The target is COOX1_0157, a bacterial RNA-binding protein, or possibly one domain of it. The site combines a stretch of β-strand with neighbouring helices and loops, and is rich in lysine and arginine.

Target sequence: MPYDRLKRAKRIVIGTNQTLKALQEKSPVEVYVAKDADRHVVARVVALCEQKQVSLVWVDSMKQLGKACGIDVGAAAAAIIEENST

Starting nanobody (VHH): EVQLVESGGGVVQPGGSLRLSCAASGFTSRIIVSYWYRQAAGIERELIASIFRSGSIEYVDSVKGRFTISRDNSENTMYLQMNSLRAEDTGLYYCASSVLVPGGGIEIIRYWGQGTLVTVSS

Predicted structure:
Amino acid sequence: MPYDRLKRAKRIVIGTNQTLKALQEKSPVEVYVAKDADRHVVARVVALCEQKQVSLVWVDSMKQLGKACGIDVGAAAAAIIEENST
Amino acid sequence: EVQLVESGGGVVQPGGSLRLSCAASGFTSRIIVSYWYRQAAGIERELIASIFRSGSIEYVDSVKGRFTISRDNSENTMYLQMNSLRAEDTGLYYCASSVLVPGGGIEIIRYWGQGTLVTVSS
């Protein structure tokens, strides 16, 4: 399932701005972008993933991405910063 | 920092019930969602239930109608009531909580307990 890795992650950032900051300042393990997000809203995230060769996964909806991250609102993008070692 | 301690695991026959507890301590005011996971031998950890600060609750299909997540905010304790247990429910059960990082926008750290063993055998 596309959300399993995200649901098991130790540290994540949520939202387009936080995902962009992580791409610029950290080494994100994987980035998630919602298919129903406005493309202009997520365009910089997608471009920066390509530039930095960071794995990008498109997921079905903002609602599902938000829930997978542990928030009760939608999210257009999110990133795994640290995976759980066990 | 948040510390989580599970309890209530044990050995039970198929069809039986157990109630798991997860006591949270430390900076619990920043917890936004709490979870139960389980891990059977040789399998990756599976999220089975979530309870959000808002009160929203989610379950995976395999436990719907059999398991009930709840919480007591006055004691910083979350529960999992497990009814109609089956052999496939055997595993190590972990609680976890996602915590907002101070000053960082929406950045989340997930803290995990050590696990409590549930064995369902005839």
């Amino acid at each position: 399932m596309p959300y399993d890795r995200l649901k098991r992650a130790k540290r994540i950032v949520i939202g387009t701005n936080q995902t962009l900051k992580a791409l610029q300042e950290k080494s994100p393990v994987e980035v998630y972008v919602a298919k129903d997000a406005d493309r202009h809203v997520v365009a910089r995230v997608v471009a920066l993933c390509e530039q930095k060769q960071v794995s990008l996964v498109w997921v079905d909806s903002m609602k599902q991405l938000g829930k997978a991250c542990g928030i009760d609102v939608g999210a257009a993008a999110a990133a795994i910063i640290e995976e759980n070692s066990t | 920092e948040v510390q989580l301690v599970e309890s209530g695991g044990g050995v039970v026959q198929p069809g039986g019930s157990l109630r798991l507890s997860c006591a949270a301590s430390g900076f619990t005011s920043r917890i936004i969602v709490s979870y139960w996971y389980r891990q059977a031998a040789g399998i990756e950890r599976e999220l089975i239930a979530s309870i959000f600060r808002s009160g929203s609750i989610e379950y995976v299909d395999s436990v719907k109608g059999r398991f009930t997540i709840s919480r007591d905010n006055s004691e910083n304790t979350m529960y999992l009531q497990m009814n109609s247990l089956r052999a496939e429910d055997t595993g190590l059960y972990y609680c976890a909580s996602s915590v907002l990082v101070p000053g960082g926008g929406i950045e989340i750290i997930r803290y995990w307990g050590q696990g409590t063993l549930v064995t369902v055998s005839s």

Numbering is sequential along each chain. At the start, the binder's CDR3 forms backbone hydrogen bonds along the target strand from Lys10 to Ile14. CDR1 and CDR2 face target residues between Lys67 and Asp72, while the framework meets the target's Lys7, Arg8 and Asn84.

Every structure and outcome here comes from computation, with nothing measured. Each mutant is compared with the baseline, the best design so far.

## Tryptophan at 107

E107W pushes predicted binding downward. The binder's Glu107, in CDR3, lies against target Arg11 and Val13 and forms salt bridges with Arg11 and Lys26. The mutant cannot be placed reliably, but losing an acid between basic neighbours is a likely cost.

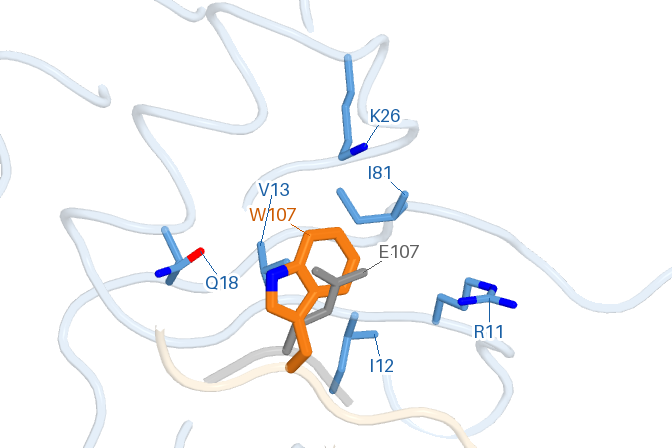
E107W, with the old side chain in gray, the new one in orange, and target residues including Arg11, Val13 and Lys26 in blue. Only one of the repeated predictions is pictured each time, with dashes for its possible hydrogen bonds; the discussion ignores those that don't recur across predictions.

## Leucine at 35

The Y35L mutant is predicted to bind about as well as the baseline. Tyr35 in CDR1 only grazes target Gly70, and leucine makes no consistent contact. The binder's Arg110 also stops packing against target Lys7, at little apparent cost. Tyrosine stays.

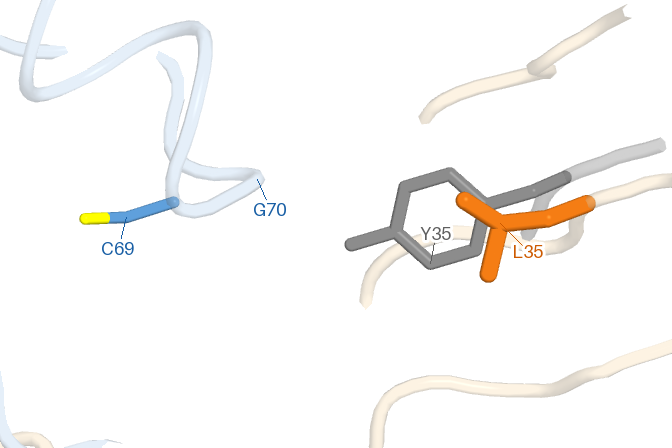
Y35L beside target Cys69 and Gly70.

## Tyrosine at 107

Between the baseline and E107Y, the better predicted binder is the baseline. No dependable complex emerges for the mutant. Tyrosine can form hydrogen bonds, but its neutral hydroxyl is probably a poor substitute for a carboxylate next to target Arg11 and Lys26.

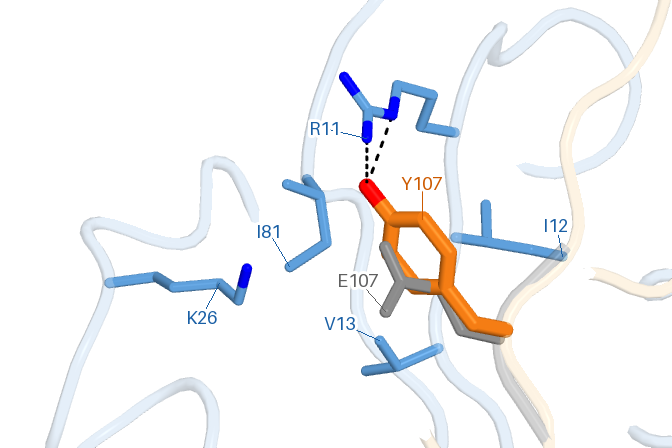
E107Y near target Arg11, Val13 and Lys26.

## Glutamine at 106

When I106Q is introduced, computed binding is essentially unchanged. Both residues rest against target Ile14 and hydrogen bond to it backbone to backbone. That bond needs no particular side chain, which may explain the tolerance. The baseline keeps isoleucine.

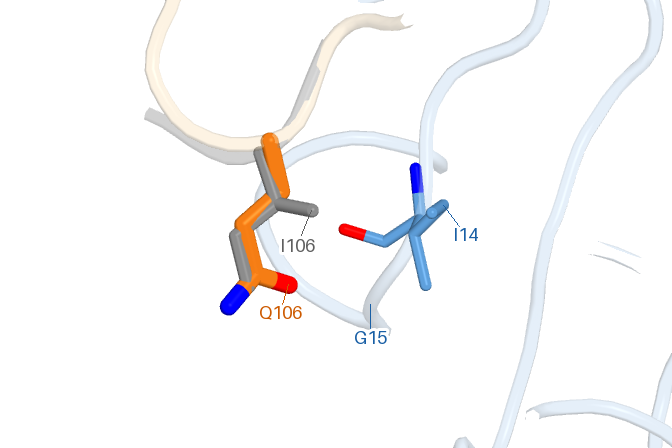
I106Q with target Ile14 and Gly15.

## Methionine at 52

With F52M, the modelled complex seems just as tightly bound. Phe52 in CDR2 covers the target loop at Gly70, Ile71 and Asp72. Methionine gives up Gly70 but holds the rest, so a flexible hydrophobic chain appears sufficient. The mutation is not carried forward.

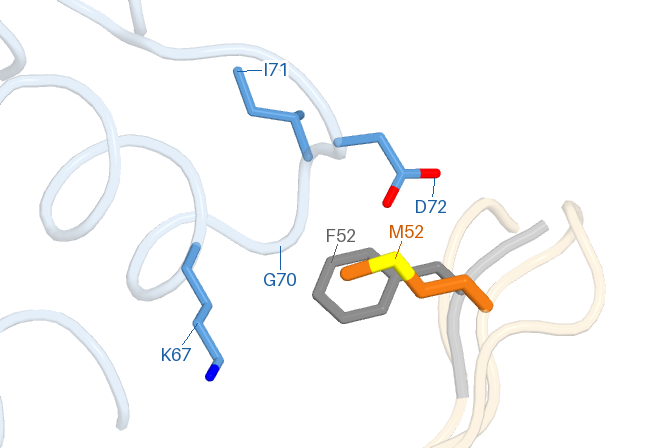
F52M alongside target Lys67, Gly70, Ile71 and Asp72.

## Glycine at 110

If the binder takes on R110G, its engagement is expected to be severely impaired. Arg110 in CDR3 hydrogen bonds to the backbone of target Leu6, Lys7 and Ala9, lies against Lys7 and Lys10, and pairs its main chain with that of Lys10. The mutant has no trustworthy placement. Arginine probably caps the carbonyls at the end of this target helix, whereas glycine offers no side chain and loosens the backbone.

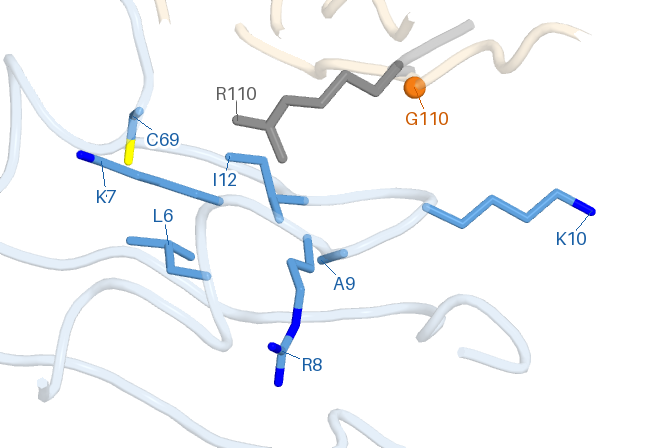
R110G by the target segment from Leu6 to Lys10.

## Phenylalanine at 110

R110F drives predicted binding sharply downward, and the binder's position becomes uncertain. Phenylalanine supplies bulk, but its ring cannot donate arginine's hydrogen bonds to the target backbone. Filling the space is apparently not enough.

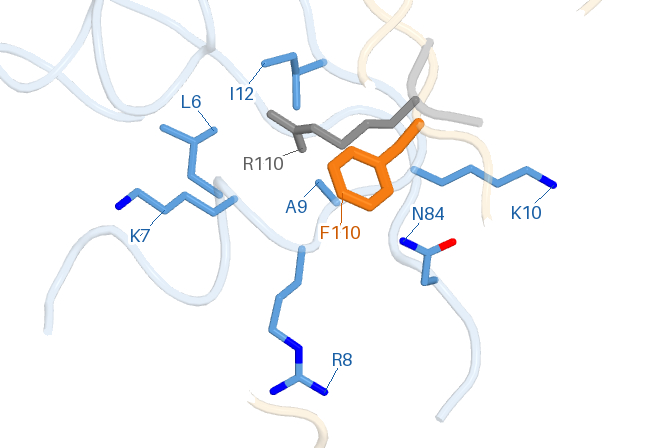
R110F with target residues including Leu6, Lys7, Ala9 and Asn84.

## Asparagine at 56

For S56N, the computed interface is about as good as before. Serine and asparagine both merely brush target Asp72, which suggests that this CDR2 position is peripheral. Serine is retained.

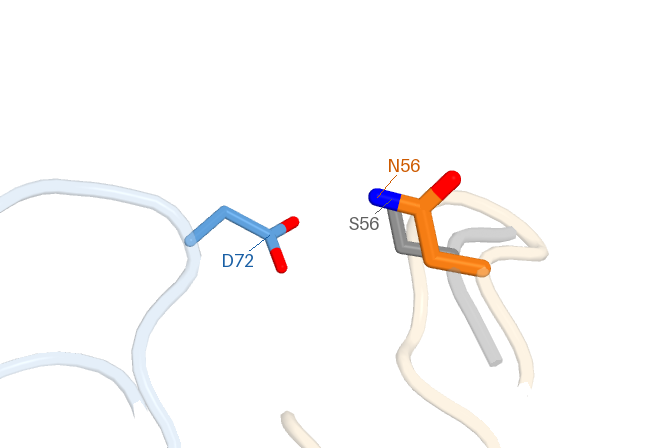
S56N next to target Asp72.

## Histidine at 110

Of the baseline and R110H, the predictions prefer the baseline. The mutant gives no reliable structure, although the penalty is smaller than with glycine or phenylalanine. Histidine can donate hydrogen bonds, but being short and mostly neutral, it probably serves the target backbone around Lys7 less well than arginine does.

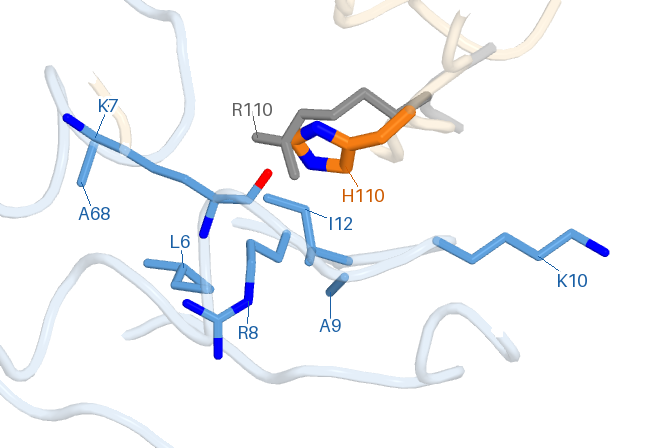
R110H near target Leu6, Lys7, Ala9 and Ala68.

## Tryptophan at 35

Introducing Y35W weakens predicted binding. The tyrosine's faint contact with target Gly70 does not explain this, and the mutant's contacts are uncertain. Since leucine is tolerated, the larger indole may simply be too bulky.

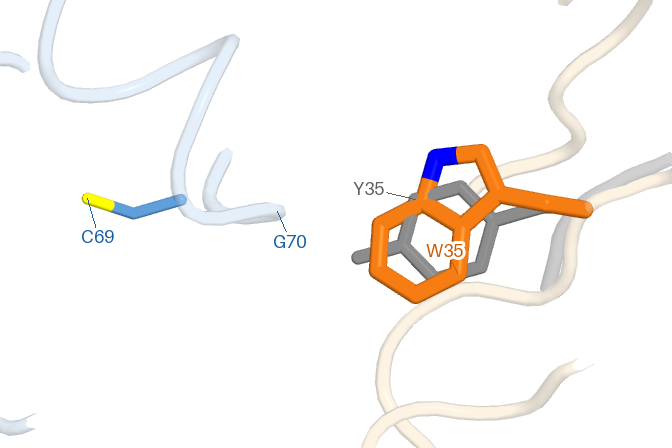
Y35W beside target Cys69 and Gly70.

## Phenylalanine at 107

With E107F, the modelled complex seems more loosely bound, and its arrangement is poorly defined. Like tryptophan and tyrosine, phenylalanine cannot form salt bridges with target Arg11 and Lys26. All three also add a ring, so lost charge and added bulk cannot be separated.

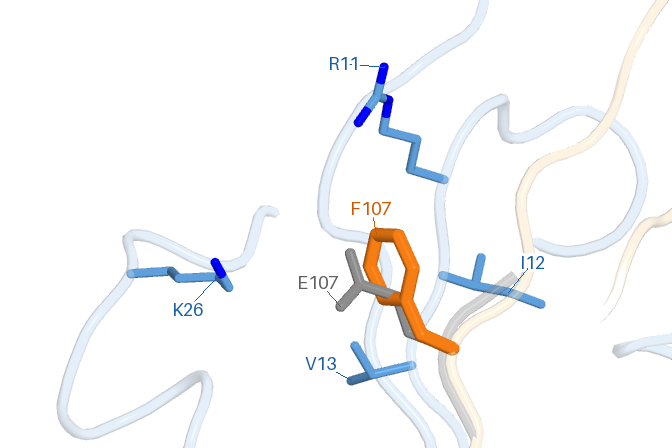
E107F with target Arg11, Ile12, Val13 and Lys26.

## Glutamate at 109

If the binder takes on I109E, its engagement is expected to be enhanced. Ile109 in CDR3 simply leans on target Arg11. Glutamate lies against target Lys10 and forms salt bridges with both Lys10 and Arg11, so the gain plausibly comes from placing an acid within reach of this basic pair. This mutant becomes the baseline.

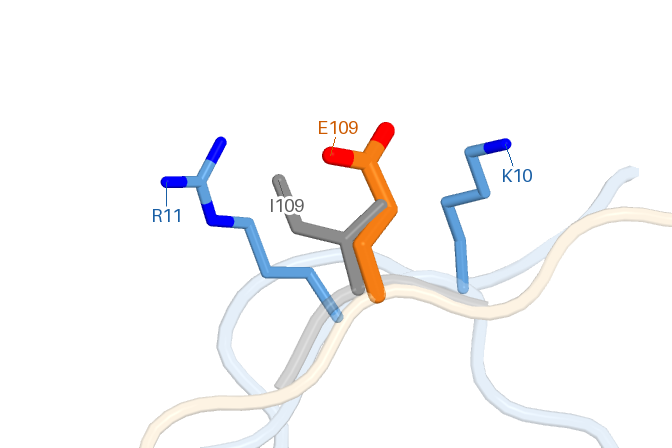
I109E beside target Lys10 and Arg11.

## Leucine at 108

I108L leaves predicted binding basically where it is. Leucine preserves isoleucine's backbone hydrogen bond with target Ile12 and its packing against Ile12 and Ile14, as suits a similar aliphatic residue. The binder's Arg110 loses a hydrogen bond that the baseline makes to the backbone of target Ala68, with no evident penalty. Isoleucine stays.

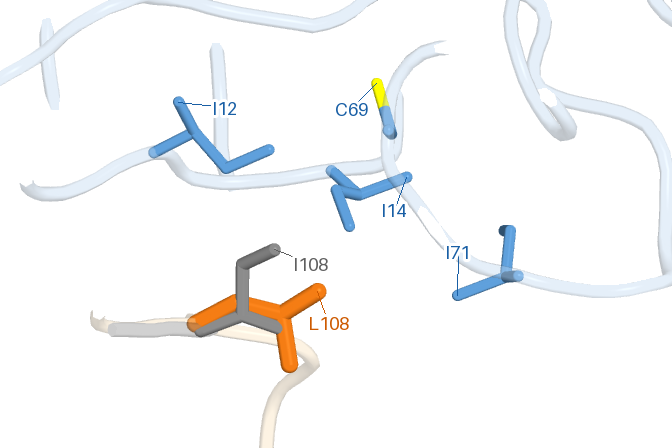
I108L among target Ile12, Ile14, Cys69 and Ile71.

## Alanine at 101

The V101A mutant is predicted to bind far worse. Val101 in CDR3 has only glancing contact with target Arg11, and the mutant cannot be positioned with confidence, so the contacts leave this unexplained. Valine may help hold CDR3 in its strand-pairing shape.

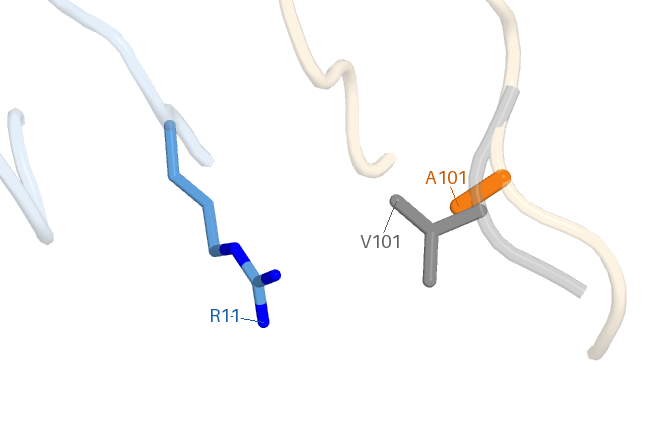
V101A near target Arg11.

## Phenylalanine at 108

Between the baseline and I108F, the baseline is by far the better predicted binder. Ile108 fits against target Ile12 and Ile14, whereas phenylalanine yields no convincing complex. Given that leucine is accepted, the rigid ring probably crowds this patch and disturbs the backbone pairing.

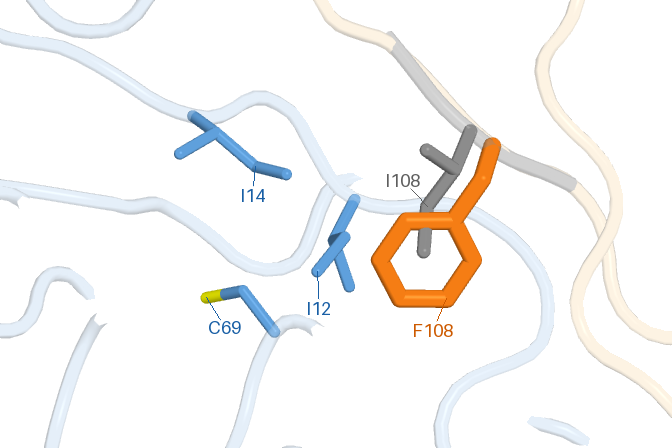
I108F with target Ile12, Ile14 and Cys69.

## Aspartate at 109

When E109D is introduced, computed binding is greatly weakened. Glu109 bridges to target Lys10 and Arg11, but the mutant has no well-defined binding mode despite carrying the same charge. Aspartate may fall short of those partners, and it is also less suited to strand geometry. Glutamate remains.

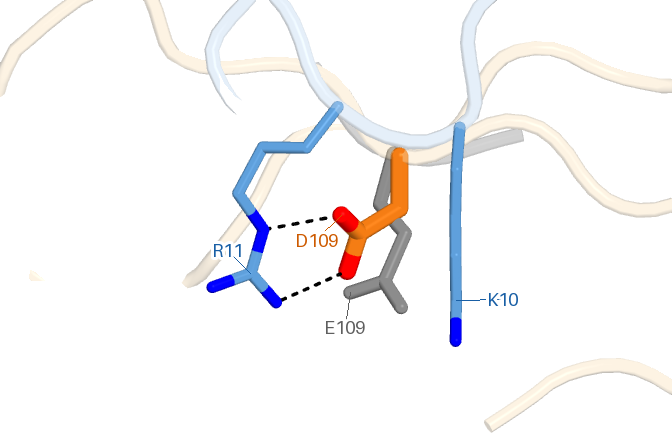
E109D beside target Lys10 and Arg11.

## Alanine at 33

With V33A, the modelled complex seems more tightly bound. Valine and alanine at this CDR1 position both sit against target Gly70, so the contacts show no clear cause. A smaller side chain might let the target loop settle closer. V33A joins I109E in the baseline.

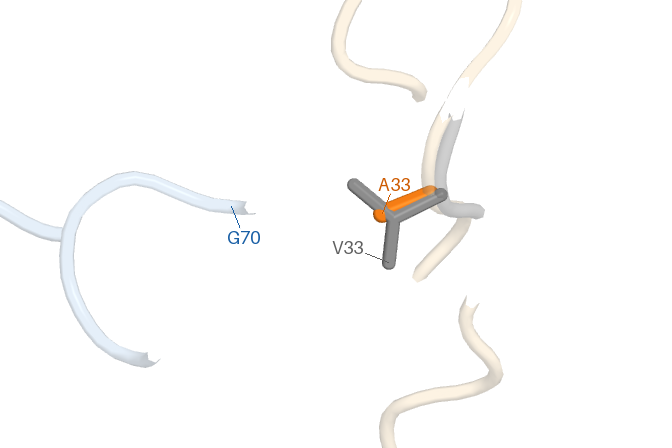
V33A next to target Gly70.

## Methionine at 32

If the binder takes on I32M, its engagement is predicted to improve. Ile32 in CDR1 skims target Gly70 and Ile71, and methionine skims only Gly70. Elsewhere, the binder's Trp112 gains packing against target Arg8, while its Ile108 loses packing against target Ile12. The local contacts do not explain the gain, which may reflect a shift in how the binder sits. The mutation is kept.

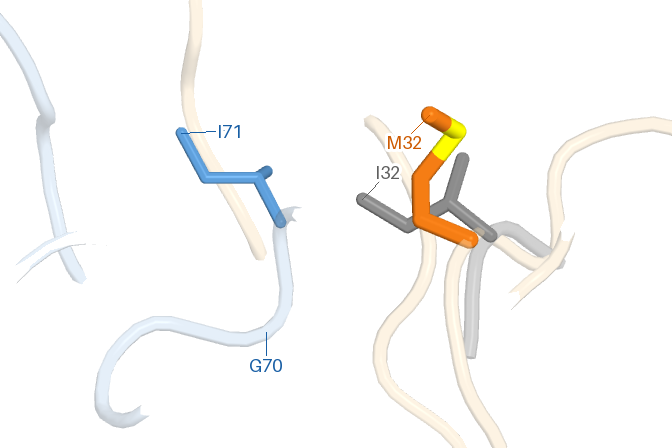
I32M near target Gly70 and Ile71.

## What the target favors

The best design of the series carries I32M, V33A and I109E. Its predicted binding is far better than that of the start, and its interface is modelled with confidence.

Final sequence: EVQLVESGGGVVQPGGSLRLSCAASGFTSRIMASYWYRQAAGIERELIASIFRSGSIEYVDSVKGRFTISRDNSENTMYLQMNSLRAEDTGLYYCASSVLVPGGGIEIERYWGQGTLVTVSS

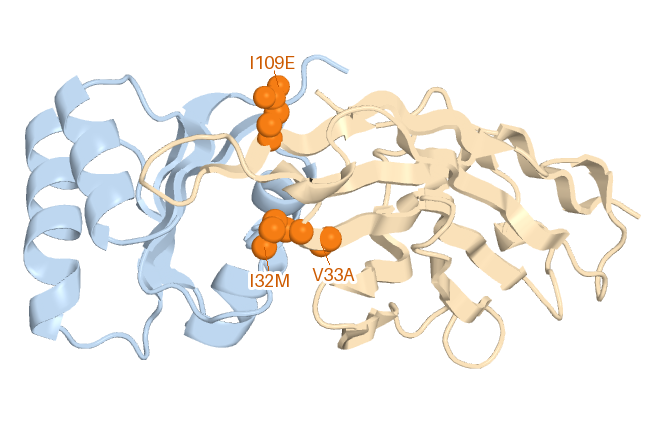
The final complex, with the target in pale blue, the binder in pale orange, and side chains that differ from the start as orange spheres.

The predictions favor a CDR3 that pairs with the target strand and complements its positive charge. That means glutamate at binder position 107, bridging to target Arg11, and at 109, reaching target Lys10 and Arg11. Position 110 calls for arginine, which in the final model hydrogen bonds to the backbone of target Leu6, Lys7, Ala9 and Ala68. Position 108 suits isoleucine or leucine, and the binder's Val101 is worth keeping despite its slight contact.

Around the target's Gly70 loop, the predictions favor alanine at binder position 33 and methionine at 32, with phenylalanine or methionine at 52. The binder's Glu44 and Glu58 form salt bridges with target Arg8 and Lys67 respectively, although no mutant tests them. Leucine at 35, asparagine at 56 and glutamine at 106 make little difference.

The predictions argue against aromatic residues at binder position 107, phenylalanine at 108, tryptophan at 35, aspartate at 109, alanine at 101, and every replacement tried for Arg110.